The target was a RelE/ParE family toxin from a type II toxin-antitoxin system of Sphaerotilus, possibly a single domain of it: MHSIEFTREAAKALDKMPRNMRDLVMGKIEAVAGNPYAAHQNVTRLQGRPEFRLRVQDWRVIYRLLDDRVVMLVIKIGGRGQVYE

The starting antibody Fv, numbered sequentially along each chain: VH: EVQLQQSGAELVKPGASVKLSCKASGYTSRLYNTHWVKQRPGRGLEWIGRIQAFSEIAKYNLKFKSKATLTVDKPSSTAYMQLSSLTSEDSAVYYCARGAKPYRPDLDYWGQGTTLTVSS VL: QAVVTQESALTTSPGETVTLTCRSSTGAVTDEDFVNWVQEKPRHLFTGLIGGTDNRVPGVPARFSGSLIGNKAALTITGAQTEDEAIYFCALWLDFSWVFGGGTKLTVL

Structure prediction before any mutation:
């Protein structure tokens, strides 16, 4: 289990979401943080990068695992066409 | 209504430990972070640390890492801070404060404070 | 260790606009610092005013606004009122930790 931290950019994205979508996205983030190294069907490790991508409907959550701090750092959240490699 | 109700004033001897409480009501506390802050007269505010209720994992200001222990009891919606090996430097008012959102550290609601006096 | 610096005291009059500032020893203050402004009134009454640089806490009067000006964070009170007499703390969220400024005592005469 990891604690969850958010960049300012990720926090701004969550602020802009409709409440029902924000609650869904937060719930999926918490599920990953609860067992971050388990297989999750909606999670892909980004090719050649330390980041992971969590898919929630049309949203993509980019995050890192900071093992030395036991932290899941949520870096950015965007729509399907807005997430960068 | 959001409220953070802190435990009453404490008078303790040097070398003892004390456990302060912060009871949350009016929100789903398991989704939020609780921060702890120290205030001494003329010394301003010092952030002690934060506990994330979901993970029960605490982050500490380095100055307080061997002084304070943060815990949470999810069923009672109560956060705790234990202070160990008390000295006169630990005499202060201690506050709990809520992170405004699960994903934002902003401090919106504060408890009323608990006065700790360490006296021989 | 980071040091956050504020004016120690400011005096204003009812109806005036006053700006409090908040500076970081580590460099320019940015949106990544989640700038917070907190008000302390007598008998240890603490109230959050502004979070995330410019986001007013619900219920806080519209005369309070937050911004970044140059390399500093700013709290502006547009049309100060006598009840605004208080101590105002800024805080920066640096490396997952809050660092508080020393506080500004605002007097409204």
């Amino acid at each position: 289990m990891h604690s969850i931290e958010f960049t300012r950019e990720a926090a701004k994205a969550l602020d802009k979401m409709p409440r029902n979508m924000r609650d869904l996205v937060m719930g999926k983030i918490e599920a990953v943080a609860g067992n971050p190294y388990a297989a999750h069907q909606n999670v892909t490790r980004l090719q050649g990068r330390p980041e992971f991508r969590l898919r929630v409907q049309d949203w993509r959550v980019i995050y890192r695992l900071l093992d030395d701090r036991v932290v899941m750092l949520v870096i950015k959240i965007g729509g399907r066409g807005q997430v960068y490699e | 209504e959001v409220q953070l109700q802190q435990s009453g004033a404490e008078l303790v001897k040097p070398g003892a430990s004390v456990k302060l409480s912060c009871k949350a009501s009016g929100y789903t506390s398991r989704l939020y972070n609780t921060h702890w802050v120290k205030q001494r007269p003329g010394r301003g505010l010092e952030w002690i640390g934060r506990i994330q209720a979901f993970s029960e994992i605490a982050k500490y200001n380095l100055k307080f890492k061997s002084k304070a222990t943060l815990t949470v009891d999810k069923p009672s919606s109560t956060a705790y801070m234990q202070l160990s090996s008390l000295t006169s430097e630990d005499s202060a008012v201690y506050y709990c404060a809520r992170g405004a959102k699960p994903y934002r550290p902003d401090l919106d609601y504060w408890g009323q404070g608990t006065t700790l006096t360490v006296s021989s | 260790q980071a040091v956050v610096t504020q004016e120690s005291a400011l005096t204003t009059s009812p109806g005036e606009t006053v700006t409090l500032t908040c500076r970081s020893s580590t460099g320019a203050v940015t949106d990544e610092d989640f700038v917070n402004w907190v008000q302390e009134k007598p008998r240890h009454l603490f109230t959050g005013l502004i979070g995330g640089t410019d986001n007013r806490v619900p219920g806080v009067p519209a005369r309070f606004s937050g911004s970044l000006i140059g390399n500093k964070a700013a709290l502006t009170i547009t049309g100060a009122q006598t009840e605004d007499e208080a101590i105002y703390f800024c805080a920066l969220w640096l490396d997952f930790s809050w660092v508080f400024g020393g506080g500004t005592k605002l007097t409204v005469l």

The site covered the target's N-terminus and first strand (M1 to T7), helical residues including R8, A11, L14, D15, R22, M26 and E30, and a patch around L66, R69 and L73. CDR-H2 lay along the strand, CDR-H3 met the helices, CDR-L1 sat by R8, and CDR-L3 reached R69. All structures and binding effects here were computed, and none was measured. Each step was compared with the parent, the best design up to then.

## Step 1: VL E32

VL E32->D left predicted affinity about the same. In CDR-L1, the glutamate had packed against target R8 and hydrogen-bonded to its backbone, while the shorter aspartate only grazed it. That hydrogen bond was apparently dispensable, and the parent stayed.

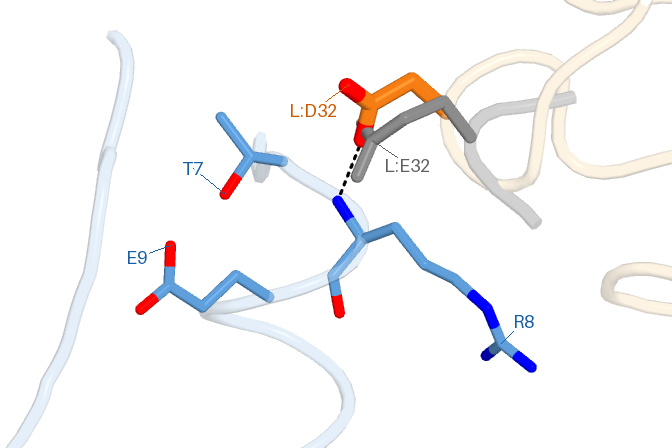
VL E32->D beside target T7, R8 and E9, with the old side chain gray, the new one orange and target residues blue. Only one of the repeated predictions is pictured each time, with dashes for its possible hydrogen bonds; the text counts only contacts that most of the models share.

## Step 2: VL N55

With VL N55->A, the design was level with the parent by the score. This CDR-L2 asparagine had only brushed target R8, and alanine made no lasting contact, so there was probably little to lose.

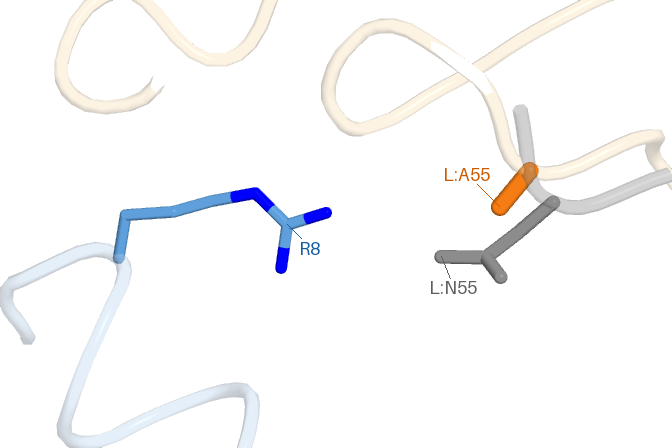
VL N55->A near target R8.

## Step 3: VL D54

VL D54->N was predicted to have little effect on binding. It removed a negative charge from CDR-L2, but neither side chain touched the target consistently in these models.

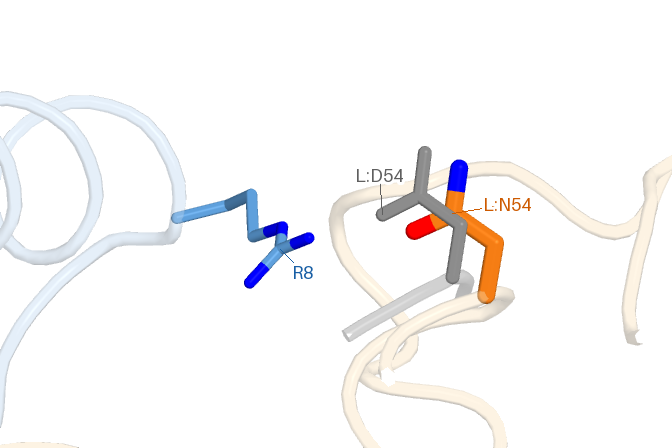
VL D54->N with target R8.

## Step 4: VH F54

Predicted affinity held steady after VH F54->Y. In CDR-H2, both rings packed against target I4 and E30, and the added hydroxyl found no hydrogen bond.

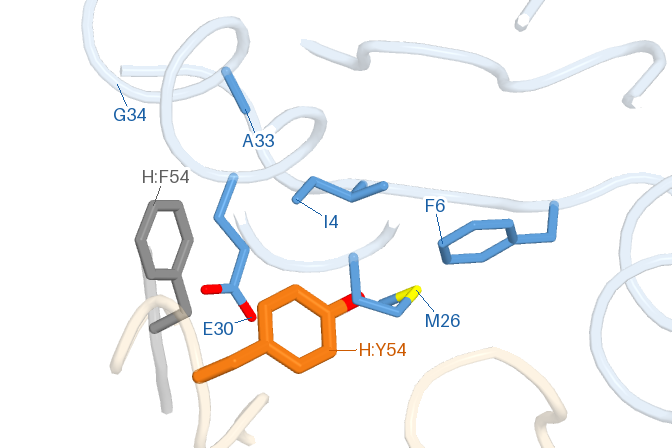
VH F54->Y among target I4, F6, M26, E30, A33 and G34.

## Step 5: VH F54

VH F54->L matched the parent in silico. Leucine kept the contact with target E30 but lost I4, suggesting that a ring was optional here. The salt bridge from VL D31 to target K12 also disappeared without evident cost. The starting design remained the parent.

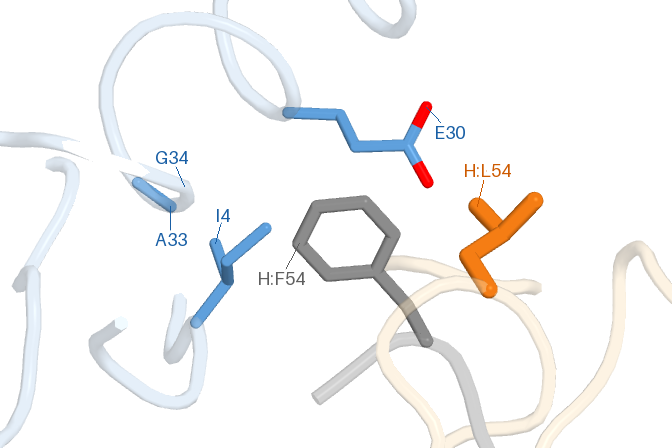
VH F54->L with target I4, E30, A33 and G34.

## Step 6: VH Y103

VH Y103->G made predicted affinity far lower. This CDR-H3 tyrosine had packed against target F6, A11, L14, D15, R22 and M26 and hydrogen-bonded to D15. Glycine only grazed A11. Neighboring VH P102 picked up L14, but most of a largely hydrophobic pocket was presumably left empty.

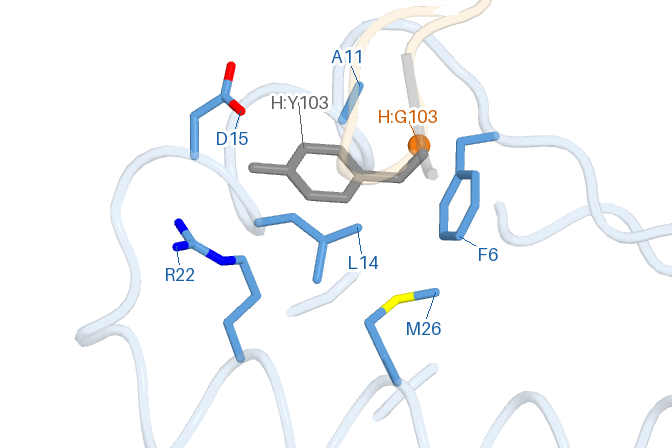
VH Y103->G with target F6, A11, L14, D15, R22 and M26.

## Step 7: VH Y103

VH Y103->W was comparable to the parent by the score. Tryptophan kept nearly all the packing and still hydrogen-bonded to target D15. Like tyrosine, it pairs a broad aromatic face with a hydrogen-bond donor, which likely let it stand in. With no gain, tyrosine stayed.

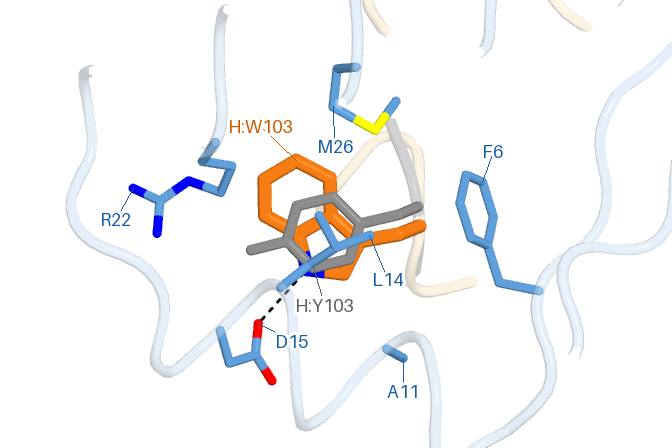
VH Y103->W against target F6, A11, L14, D15, R22 and M26.

## Step 8: VH Y103

VH Y103->I was predicted to impair binding severely. The pocket contacts and hydrogen bond gave way to a glancing touch on target D15. Although hydrophobic, the short, branched isoleucine seemed unable to reach where the ring had.

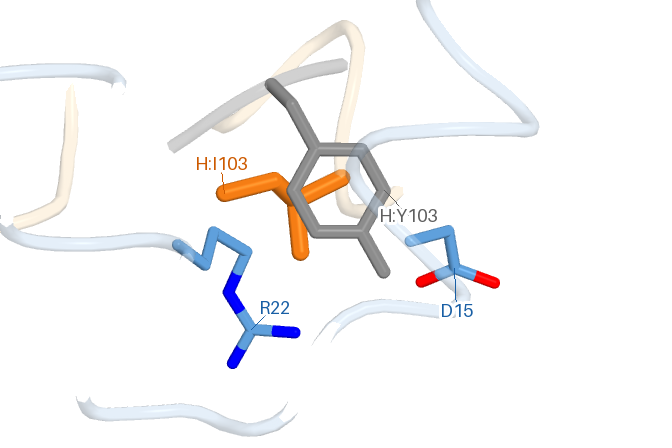
VH Y103->I with target D15 and R22, the old binder overlaid on the new pose.

## Step 9: VH Y103

VH Y103->L underperformed the parent in silico by a wide margin. Leucine lay against target K12 instead of entering the pocket, and VL F34 lost target A11. Hydrophobicity alone did not appear to hold the loop in place.

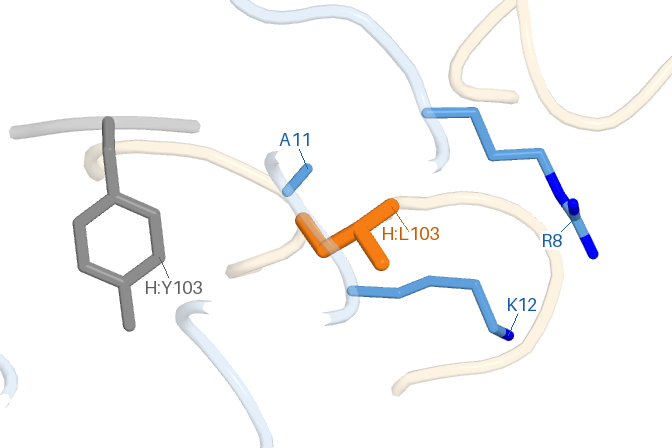
VH Y103->L with target R8, A11 and K12, the old binder overlaid on the new pose.

## Step 10: VH L31

VH L31->I increased predicted affinity, and this design became the parent. The CDR-H1 leucine had only skimmed target E30, and isoleucine made no consistent contact, so the contacts did not explain the gain.

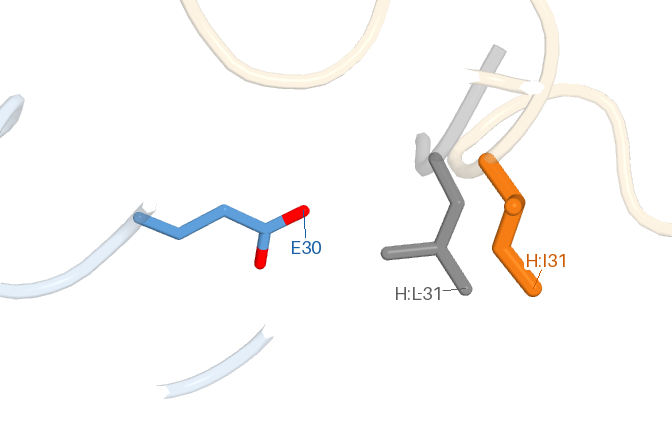
VH L31->I near target E30.

## Step 11: VL F34

On the new parent, VL F34->Y produced no clear change in predicted affinity. The CDR-L1 phenylalanine had packed against target T7, R8 and A11, whereas tyrosine kept only R8. Elsewhere, VH R30 gained a salt bridge to target E30 and VH I31 met I4 and E30, perhaps offsetting the loss. Phenylalanine was retained.

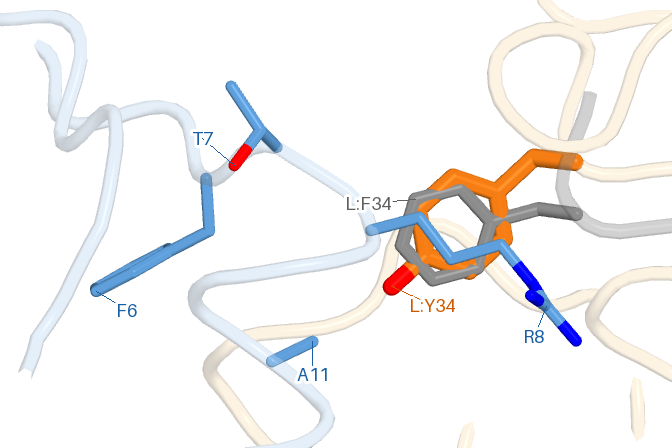
VL F34->Y with target F6, T7, R8 and A11.

## Step 12: VH Y103

VH Y103->M was far inferior to the parent by the score. Flexible methionine did reach target F6, A11, L14 and R22, but missed M26 and made no hydrogen bond to D15. Partly filling the pocket was apparently insufficient.

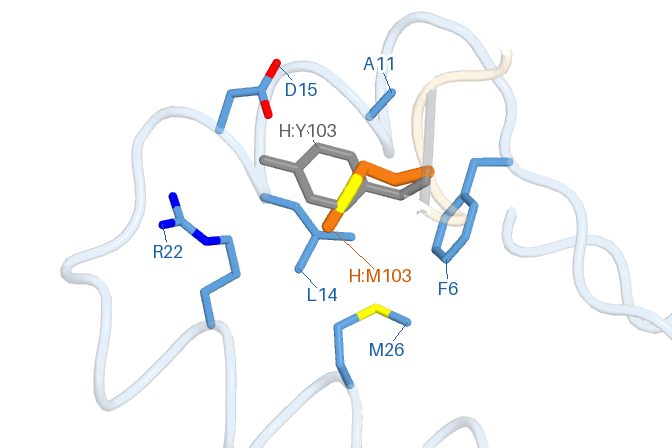
VH Y103->M with target F6, A11, L14, D15, R22 and M26.

## Step 13: VH Y103

Predicted affinity decreased sharply when VH Y103->L was tried on the parent carrying VH I31. Of the tyrosine's partners, leucine kept only target A11, and VH R104 lost its salt bridge to target D15. VH P102 moved against F6 and A11, evidently a poor replacement for the ring.

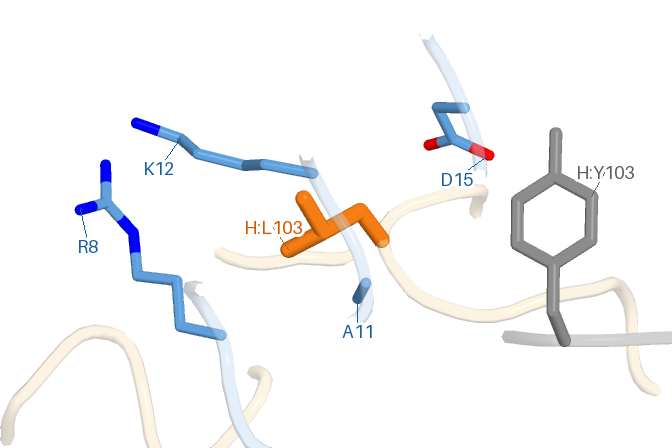
VH Y103->L with target R8, A11, K12 and D15, the old binder overlaid on the new pose.

## Step 14: VH R104

VH R104->Y outperformed the parent in silico and was carried forward along with VH I31. The CDR-H3 arginine had formed a salt bridge with target D15, but also sat close to the positive target R8. Tyrosine removed that like-charge pairing, packed against A11 and D15, and hydrogen-bonded to D15. Meanwhile VH K101 took over the salt bridge. Less repulsion and more packing, with D15 still paired, plausibly produced the gain, though their shares could not be separated.

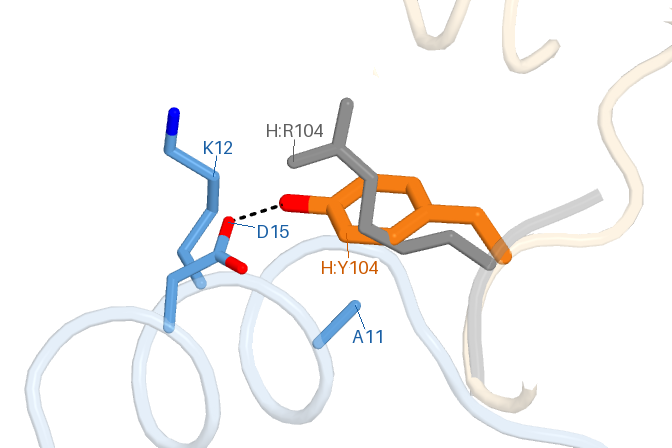
VH R104->Y beside target A11, K12 and D15.

## Step 15: VL F34

Predicted affinity was lower with VL F34->Q. In this parent the ring packed against target T7 and R8, while glutamine hardly reached R8. A flexible polar side chain probably could not replace that flat surface. Some CDR-H1 and CDR-H2 contacts were lost too.

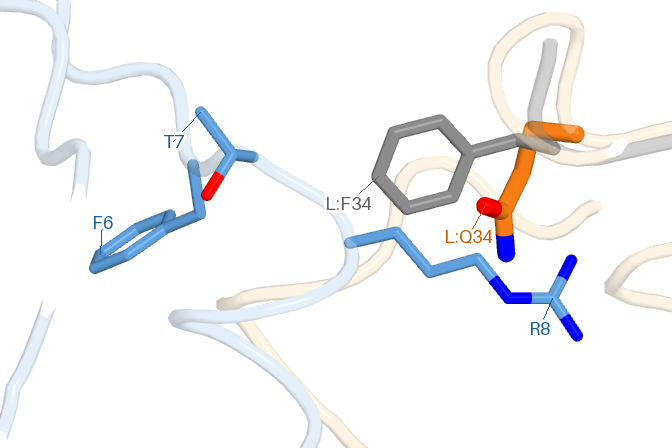
VL F34->Q with target F6, T7 and R8.

## Step 16: VL F34

VL F34->W was predicted to impair binding. Tryptophan kept target R8 and traded T7 for A11, and contacts rearranged as far away as CDR-H2. Since tyrosine had lost T7 without penalty on an earlier parent, the bulkier ring may instead have nudged the Fv into a poorer fit.

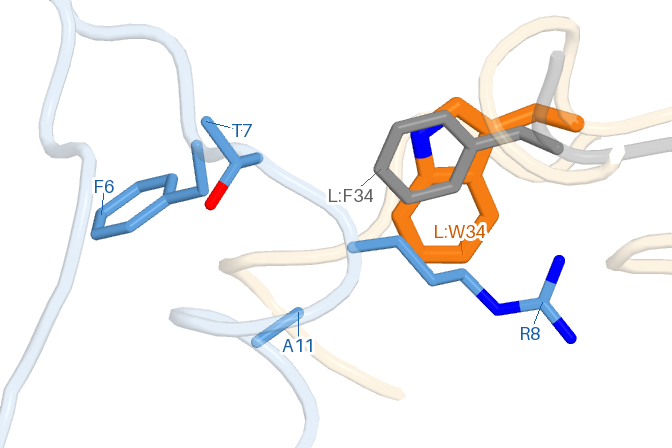
VL F34->W with target F6, T7, R8 and A11.

## Step 17: VL D31

VL D31->N left predicted affinity essentially unchanged, and the parent stayed. In this parent the CDR-L1 aspartate packed against target R8 and formed a salt bridge with it. Asparagine kept only the packing, suggesting that the charge pair added little, as is common near solvent.

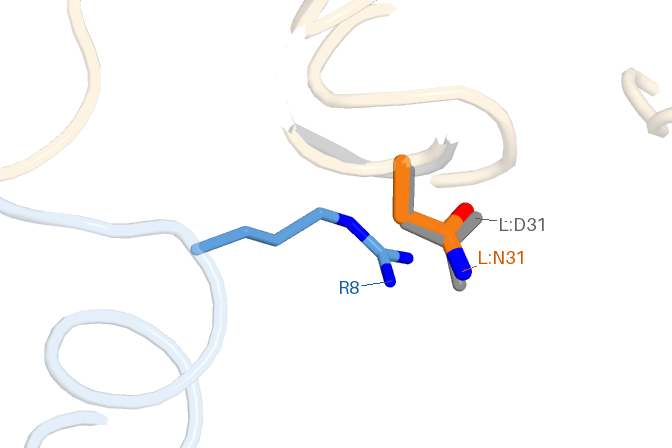
VL D31->N beside target R8.

## Step 18: VH Y103

VH Y103->E greatly decreased predicted affinity. Glutamate still touched target F6, A11 and L14 and gained a salt bridge to R22. However, it lost M26 and put a negative charge beside D15, where tyrosine had made a hydrogen bond. Repulsion and a charge in hydrophobic surroundings likely outweighed the new bridge.

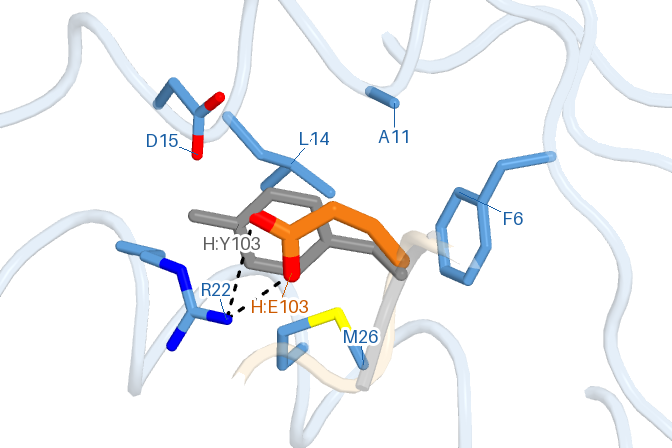
VH Y103->E with target F6, A11, L14, D15, R22 and M26.

## The final design

The best design came from step 14 and carried VH L31->I and VH R104->Y. It was far superior to the start by the score, with a confidently predicted interface.

Its sequence: VH: EVQLQQSGAELVKPGASVKLSCKASGYTSRIYNTHWVKQRPGRGLEWIGRIQAFSEIAKYNLKFKSKATLTVDKPSSTAYMQLSSLTSEDSAVYYCARGAKPYYPDLDYWGQGTTLTVSS VL: QAVVTQESALTTSPGETVTLTCRSSTGAVTDEDFVNWVQEKPRHLFTGLIGGTDNRVPGVPARFSGSLIGNKAALTITGAQTEDEAIYFCALWLDFSWVFGGGTKLTVL

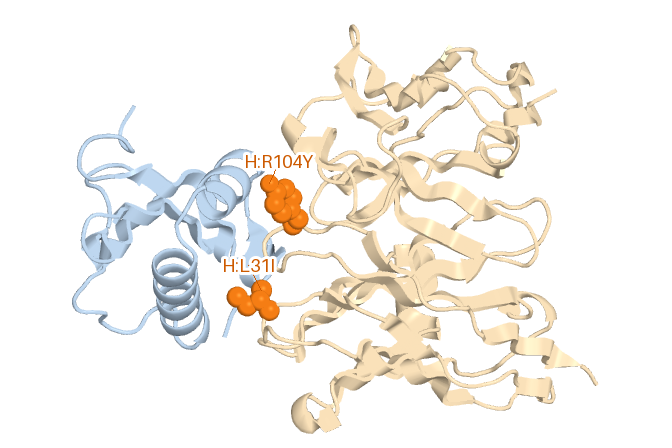
The whole final complex, with the target pale blue, the binder pale orange and side chains that differ from the start as orange spheres.

Above all, the predictions favored a large aromatic with a hydrogen-bond donor at VH 103, filling the pocket between target F6, A11, L14, R22 and M26 and bonding to D15. Tyrosine and tryptophan both served, while glycine, isoleucine, leucine, methionine and glutamate were heavily penalized. At VH 104 they preferred a neutral tyrosine on target A11 and D15 to an arginine near R8. They also favored isoleucine over leucine at VH 31. It packed against target I4 and E30 in the final model, although those contacts were absent when the gain first appeared.

Against target R8, the predictions favored a single aromatic ring at VL 34, with glutamine and tryptophan best avoided. VH 54 tolerated tyrosine or leucine, and the substitutions tried at VL 31, 32, 54 and 55 made little difference. The final model also held salt bridges from VH R50 to target E5 and from VL D95 to target R69, and a hydrogen bond from VH Q52 to the backbone of target I4, but those positions were never varied, so their importance remained untested.